# Reshaping an antibody interface on a DUF2249 protein

The surface covered by this antibody brought together a stretch of helix, parts of several strands and the loops beside them. It offered hydrophobic side chains, exposed backbone groups available for hydrogen bonding, and a spot where a lysine and an aspartate lay near each other. It belonged to a DUF2249 domain-containing protein from unclassified Acidobacteriota. All structures and binding outcomes described here came from computation, not from measurement.

Target sequence: MRHNGNPRLDMHLLAGVPMPRYLTQHTLACLTRQGTETLAQRMQAGATARAERILVNMLEGKMFVEFRADSCEALEGWLKTEGMHFDFLVRIEWEMRGDTLQPAE

Starting antibody Fv: VH: EVQLVQSGAEVKKPGSSVKVSCKASGGTFRFLLVSWVRQAPGQGLEWMGVINYDSGRADYAQKFQGRVTITADESTSTAYMELSSLRSEDTAVYYCARLVSDGDEVSIIYWGQGTLVTVSS VL: NFMLTQPHSVSESPGKTVTISCTRSSGKIEDFYVQWYQQRPGSAPTTVIYRNDERPSGVPDRFSGSIDSSSNSASLTISGLKTEDEADYYCQSWDNVSLPMVFGGGTKLTVL

Antibody residues are marked VH or VL and numbered sequentially along each chain, and residues without that mark belong to the target. Each mutant was made from the running best and compared with it.

In the starting model, CDR-L1 lay along the target loop from Cys30 to Thr32, while CDR-L3 reached toward Leu39 in the helix and the loop from Gly83 to His85. CDR-H2 faced Lys62, His85 and Asp87, and CDR-H3 met Ala29.

## The VH loops and the target's strands

The first mutant, VH Arg57→Thr/VL Trp94→Tyr, was predicted to impair binding. VH Arg57 in CDR-H2 had rested against Phe86, whereas the shorter threonine found no lasting contact. In CDR-L3, tyrosine lay against Cys30 as the tryptophan had. The lost reach of the arginine was a plausible cause, although the smaller ring at VL 94 could also have contributed. The starting design remained the running best.

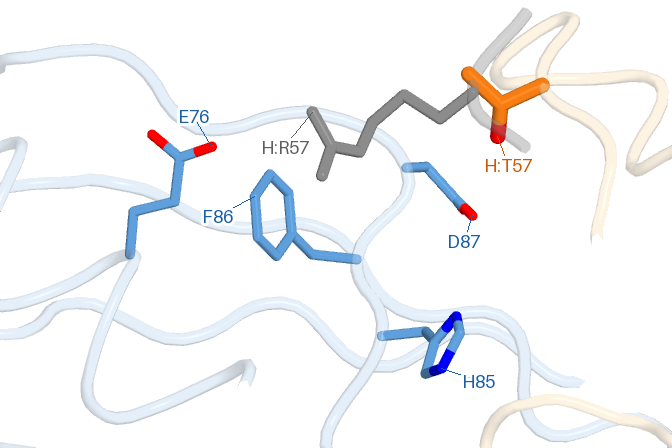
VH Arg57→Thr near target His85, Phe86 and Asp87, with the old side chain in gray, the new one in orange and target residues in blue. Here and below, any dashes link polar atoms that lie close in one sampled model; only those that persist from model to model count as bonds in the text.

VH Asn52→Val/VH Asp54→Asn left predicted binding about the same. At VH 52, a hydrogen bond to Asp87 gave way to packing against His85. VH Asp54 had formed a salt bridge with Lys62 while sitting close to the like charge of Asp87, and the neutral asparagine had neither interaction. Elsewhere, VH Leu33 gained contact with Thr27, VH Arg57 with Asp87 and VH Leu99 with Cys30. Added packing and relief from repulsion may have balanced the lost polar bonds. Neither substitution was kept.

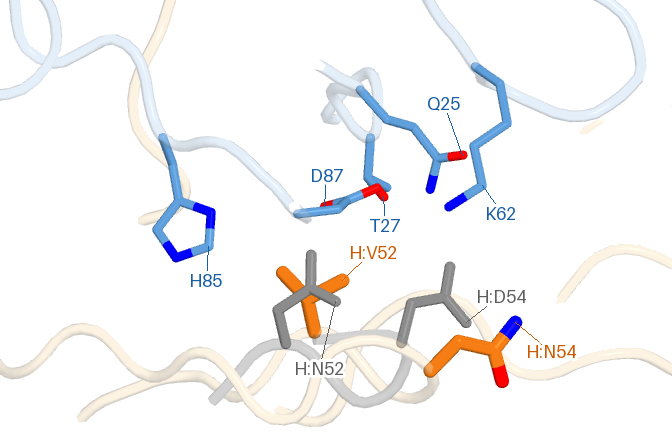
VH Asn52→Val/VH Asp54→Asn beside target Lys62, His85 and Asp87.

In CDR-H3, VH Glu105→Ile was expected to have little effect on affinity. Neither side chain held a steady contact with the target, although the neighbouring VH Val106 settled against Ala29 in the mutant. A hydrophobic residue generally helps only when it has a surface to bury itself against, and this isoleucine apparently found none. The glutamate stayed.

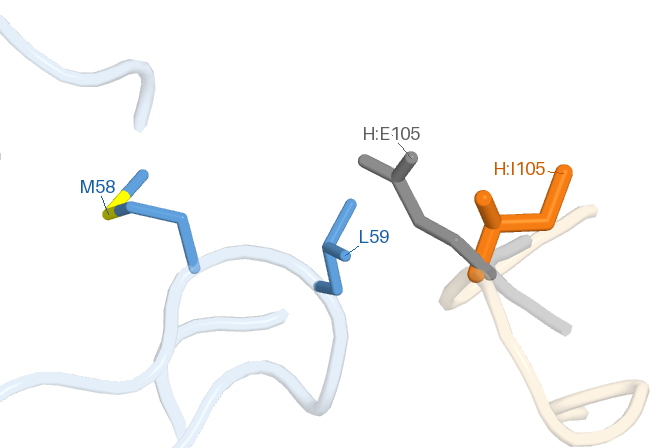
VH Glu105→Ile with target Met58 and Leu59.

The mutant VH Asp54→Trp was less likely to bind, by the model. The salt bridge disappeared and the indole only grazed Lys62, while VH Val106 picked up a contact with Glu60. Asparagine had also given up that bridge, without a net penalty in its paired mutant, so the missing charge may not have been the whole explanation. A bulky ring probably suited this polar spot poorly, and it was discarded.

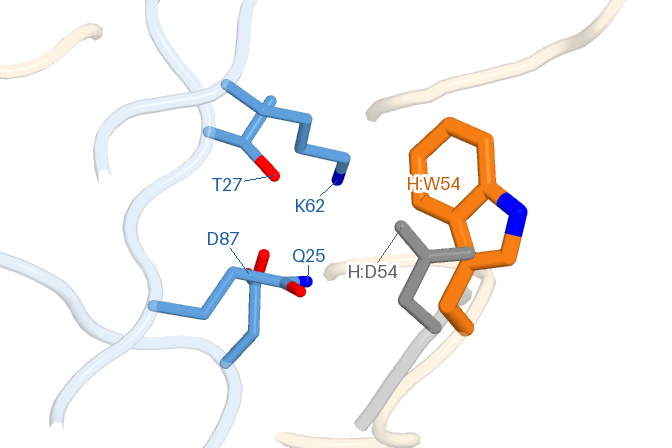
VH Asp54→Trp among target Gln25, Thr27, Lys62 and Asp87.

With VH Asn52→Asp/VH Ser107→Ala, the antibody was about as likely to bind as before, by the model. The new aspartate replaced a hydrogen bond to Asp87 with a nearby like charge. In CDR-H3, alanine lost the serine's hydrogen bond to the Ala29 backbone and merely brushed that residue. Both changes looked unfavourable, so the contacts did not explain the neutral result. The running best was unchanged.

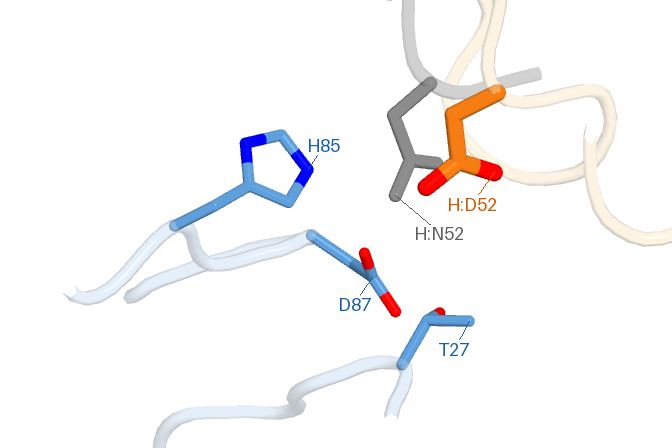
VH Asn52→Asp near target Thr27, His85 and Asp87.

## The VL loops around target Cys30 and Met84

VL Tyr33→Phe made no appreciable difference to predicted binding. Like the tyrosine, this CDR-L1 phenylalanine made a backbone-to-backbone hydrogen bond with Cys30 and lay across Cys30, Leu31 and Thr32. The hydroxyl therefore seemed dispensable, but with no gain from removing it, tyrosine was retained.

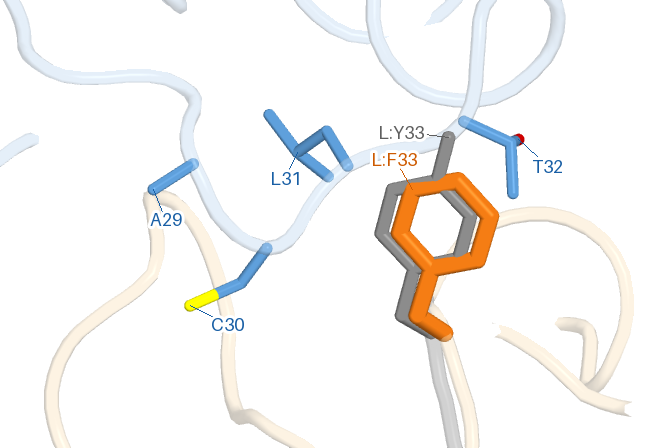
VL Tyr33→Phe beside target Ala29, Cys30, Leu31 and Thr32.

VL Phe32→Leu/VL Tyr33→Ile was predicted to diminish binding severely. VL Phe32 had leaned on Leu31, next to the tyrosine that covered the same target loop. The mutant could not be placed reliably on the target, so its contacts were unknown. Flat aromatic rings may have supported this loop in a way that branched aliphatic side chains could not, but the effects of the two substitutions could not be separated. Both were dropped.

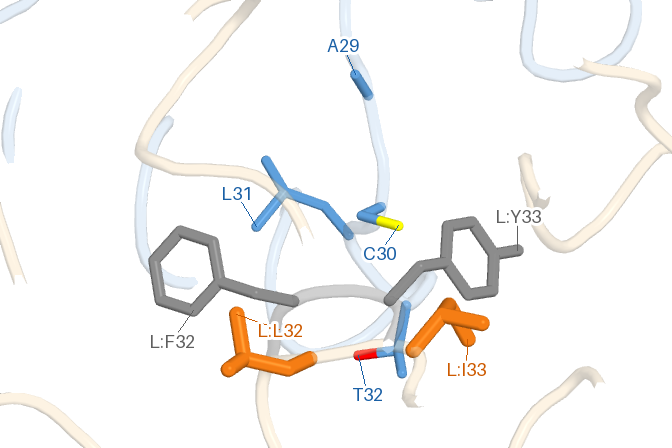
VL Phe32→Leu/VL Tyr33→Ile with the target segment from Ala29 to Thr32.

In CDR-L3, VL Val97→Leu/VL Leu99→Phe was predicted to improve binding. VL Val97 had touched Leu39 and Met84. Leucine kept those partners, extended to His26 and His85, and formed a backbone-to-backbone hydrogen bond with Gly83. At VL 99, phenylalanine rested against His85 as its predecessor had. Farther away, VH Arg30 gained a hydrogen bond to the Glu60 backbone.

The longer side chain at VL 97 probably filled the space between the target's helix and loop more completely, although the ring at VL 99 may have shared the credit. This mutant became the running best, and both substitutions were carried forward.

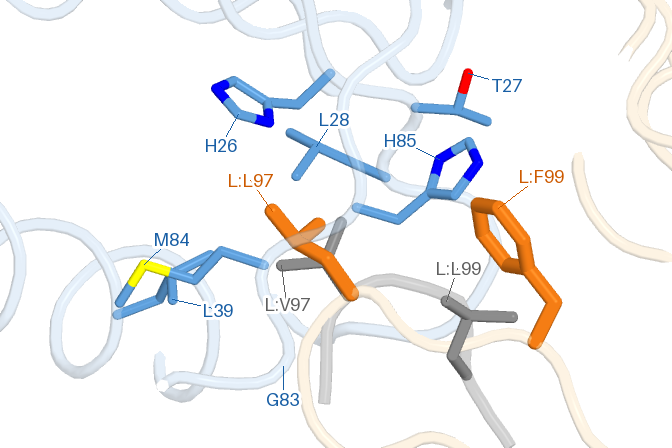
VL Val97→Leu/VL Leu99→Phe among target His26, Leu39, Gly83, Met84 and His85.

## The flanks near target Asp87, Glu60 and Thr32

VH Ser55→Tyr/VL Glu30→Asp was expected to reduce affinity. Tyrosine kept the serine's contact with Asp87 and added Phe88, while VL 30 retained its backbone hydrogen bond to Thr32. New packing appeared between VH Phe31 and Lys62, VH Leu33 and Thr27, and VH Arg57 and Phe86. However, VH Asp54 lost its salt bridge, and VH Arg30 no longer bonded to Glu60 or sat near Lys62. The VH loops seemed to have shifted, trading polar bonds for packing of less value. The pair was not adopted.

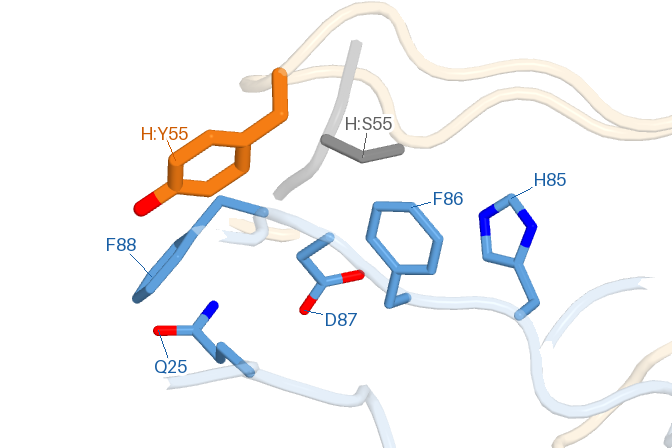
VH Ser55→Tyr near target Gln25, Asp87 and Phe88.

The charge reversal VH Arg30→Asp, in CDR-H1, was predicted to diminish binding. Arginine had donated a hydrogen bond to the Glu60 backbone despite lying near the positive Lys62. Aspartate made no persistent contact, even with that lysine. It was probably too short to reach, and its charge may have been unwelcome near Glu60. Arginine stayed.

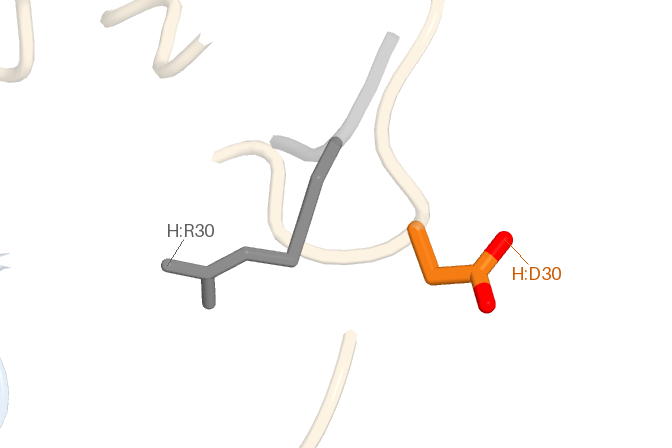
VH Arg30→Asp, with the old binder laid onto the new pose and no target residue close enough to be drawn.

VH Val106→Thr/VL Tyr33→Leu made the antibody less likely to bind, by the model. VH Val106 had been resting on Leu59, and the more polar threonine let go of it. Leucine at VL 33 preserved the backbone bond to Cys30 and the contacts from Cys30 to Thr32, but VH Arg30 lost its bond to Glu60. Either the lost hydrophobic contact or the missing aromatic ring could have been responsible, and neither substitution went forward.

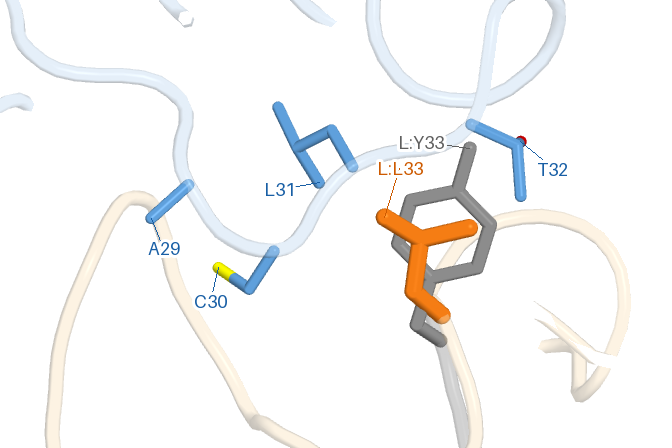
VL Tyr33→Leu alongside target Cys30, Leu31 and Thr32.

On its own, VL Glu30→Asp was predicted to boost binding, and it joined the running best. The backbone of this CDR-L1 residue bonded to Thr32 both before and after, so the contacts offered no explanation. Conceivably the shorter, less flexible acid steadied the loop. The result also clarified VH Ser55→Tyr/VL Glu30→Asp: that mutant differed from this one only by the tyrosine, which placed its predicted loss at VH 55.

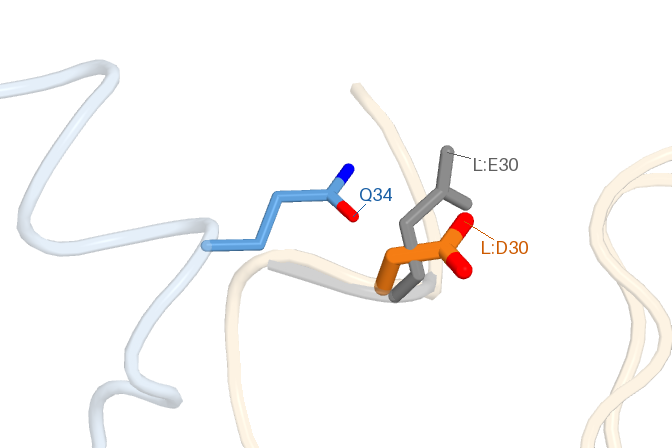
VL Glu30→Asp near target Gln34.

VH Ser55→Tyr/VL Tyr33→Phe was expected to reduce affinity sharply. The phenylalanine reproduced the old contacts along the Cys30 loop. VH Tyr55 lay against Asp87 and Phe88 and hydrogen-bonded to Gln25, and VH Asp54 was no longer close to Asp87, but VH Arg57 lost both its hydrogen bond and its packing with His85. Since VL Tyr33→Phe alone had been neutral in the starting design, the tyrosine at VH 55 was the likelier cause. In both mutants that carried it, it gained contacts while its neighbours lost polar bonds. The running best stood.

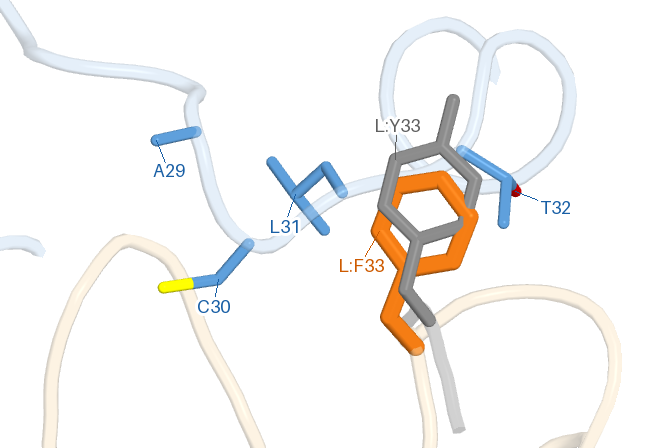
VL Tyr33→Phe with the target loop from Ala29 to Thr32.

## Around target Thr27 and Ala29

In CDR-L3, VL Ser98→Gly was predicted to impair binding greatly. Serine had been sitting against His85, whereas glycine only skimmed Ala29 and Leu31. VH Arg57 came away from His85 as well, and VL Phe32 from Cys30. A salt bridge from VH Arg30 to Glu60, a hydrogen bond from VH Asn52 to Asp87 and contact between VL Phe99 and His85 appeared without making up the difference. Glycine frees the backbone, so it may have loosened a loop that helped to position both chains. Serine was kept.

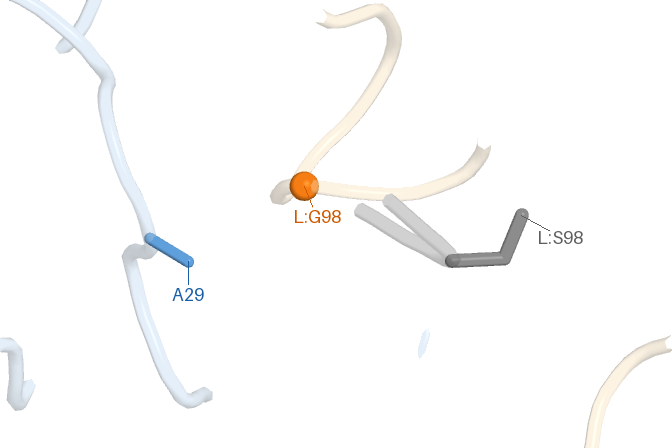
VL Ser98→Gly near target Ala29, with the old binder laid onto the new pose.

The mutant VL Tyr33→Leu/VL Phe99→Ser was much less likely to bind, by the model. In the running best, VL Phe99 lay against Thr27 and Cys30, and the small, polar serine held on to neither. Leucine again kept the contacts of VL 33. Nearby, VL Phe32 parted from Cys30, VL Asn96 from Gly83 and VL Leu97 from His26, while VH Asp54 gained packing against Asp87. Removing both rings probably slackened the fit around the Cys30 loop, though the share of each was unknown. The mutant was set aside.

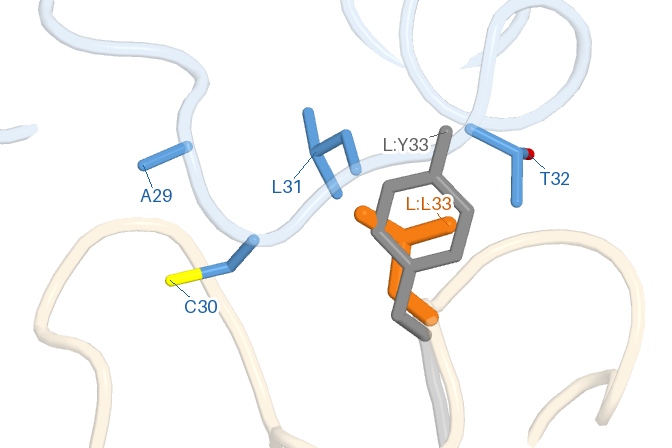
VL Tyr33→Leu next to target Ala29, Cys30, Leu31 and Thr32.

VH Leu32→Arg/VH Val106→Phe left expected affinity essentially unchanged. VH Leu32 in CDR-H1 had scarcely reached Ala29, and arginine found no stable partner. VH Val106 by then made only glancing contact with Ala29 and Leu59, while phenylalanine sat more firmly on Ala29. These positions seemed too peripheral to matter much, unless their effects cancelled. Neither substitution was retained.

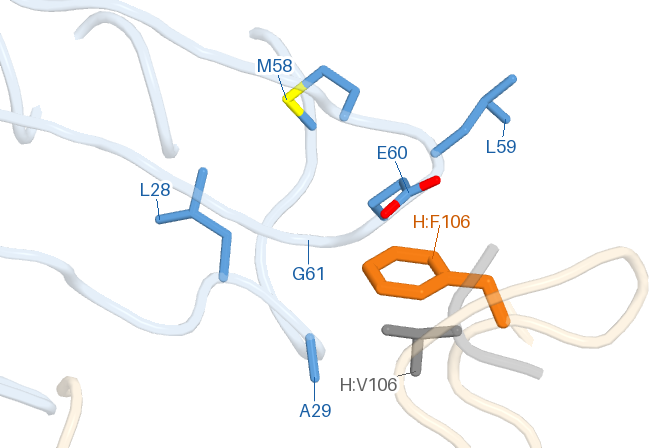
VH Val106→Phe near target Ala29, Leu59 and Glu60.

## The whole interface

The best design overall carried VL Glu30→Asp/VL Val97→Leu/VL Leu99→Phe, with VH unchanged. By the model, it was far more likely to bind than the starting antibody, and its interface was predicted with moderate confidence.

Final antibody Fv: VH: EVQLVQSGAEVKKPGSSVKVSCKASGGTFRFLLVSWVRQAPGQGLEWMGVINYDSGRADYAQKFQGRVTITADESTSTAYMELSSLRSEDTAVYYCARLVSDGDEVSIIYWGQGTLVTVSS VL: NFMLTQPHSVSESPGKTVTISCTRSSGKIDDFYVQWYQQRPGSAPTTVIYRNDERPSGVPDRFSGSIDSSSNSASLTISGLKTEDEADYYCQSWDNLSFPMVFGGGTKLTVL

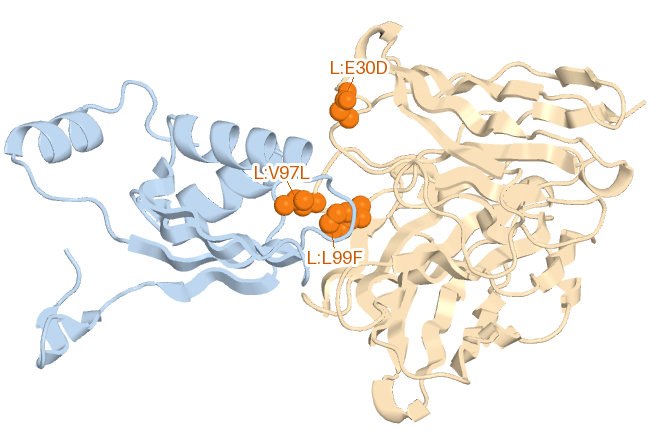
The whole final complex, with the target in pale blue, the binder in pale orange and the side chains that differ from the start as orange spheres.

On this target, the predictions favoured an interface carried mainly by VL. In CDR-L3 they preferred larger hydrophobic side chains, introduced as a pair: VL Leu97 nestled among His26, Leu31, Leu39, Met84 and His85, and VL Phe99 against Thr27 and Cys30. Between them, they favoured serine over glycine at VL 98. In CDR-L1 they favoured aspartate at VL 30, backbone hydrogen bonds to Cys30 and Thr32, and aromatic rings at VL 32 and VL 33. Tyrosine or phenylalanine could serve at VL 33, whereas every mutant with an aliphatic residue there fared worse, though each also carried a second substitution.

On the VH side, the predictions favoured small polar residues at VH 54 and VH 55, facing Lys62 and Asp87, and the long reach of arginine at VH 30 and possibly VH 57. Extra hydrophobicity at VH 105 or VH 106 brought no evident gain. The changes to avoid were bulky aromatics at VH 54 or VH 55, an acid at VH 30, glycine at VL 98, and removal of the VL rings around the target's Cys30 loop.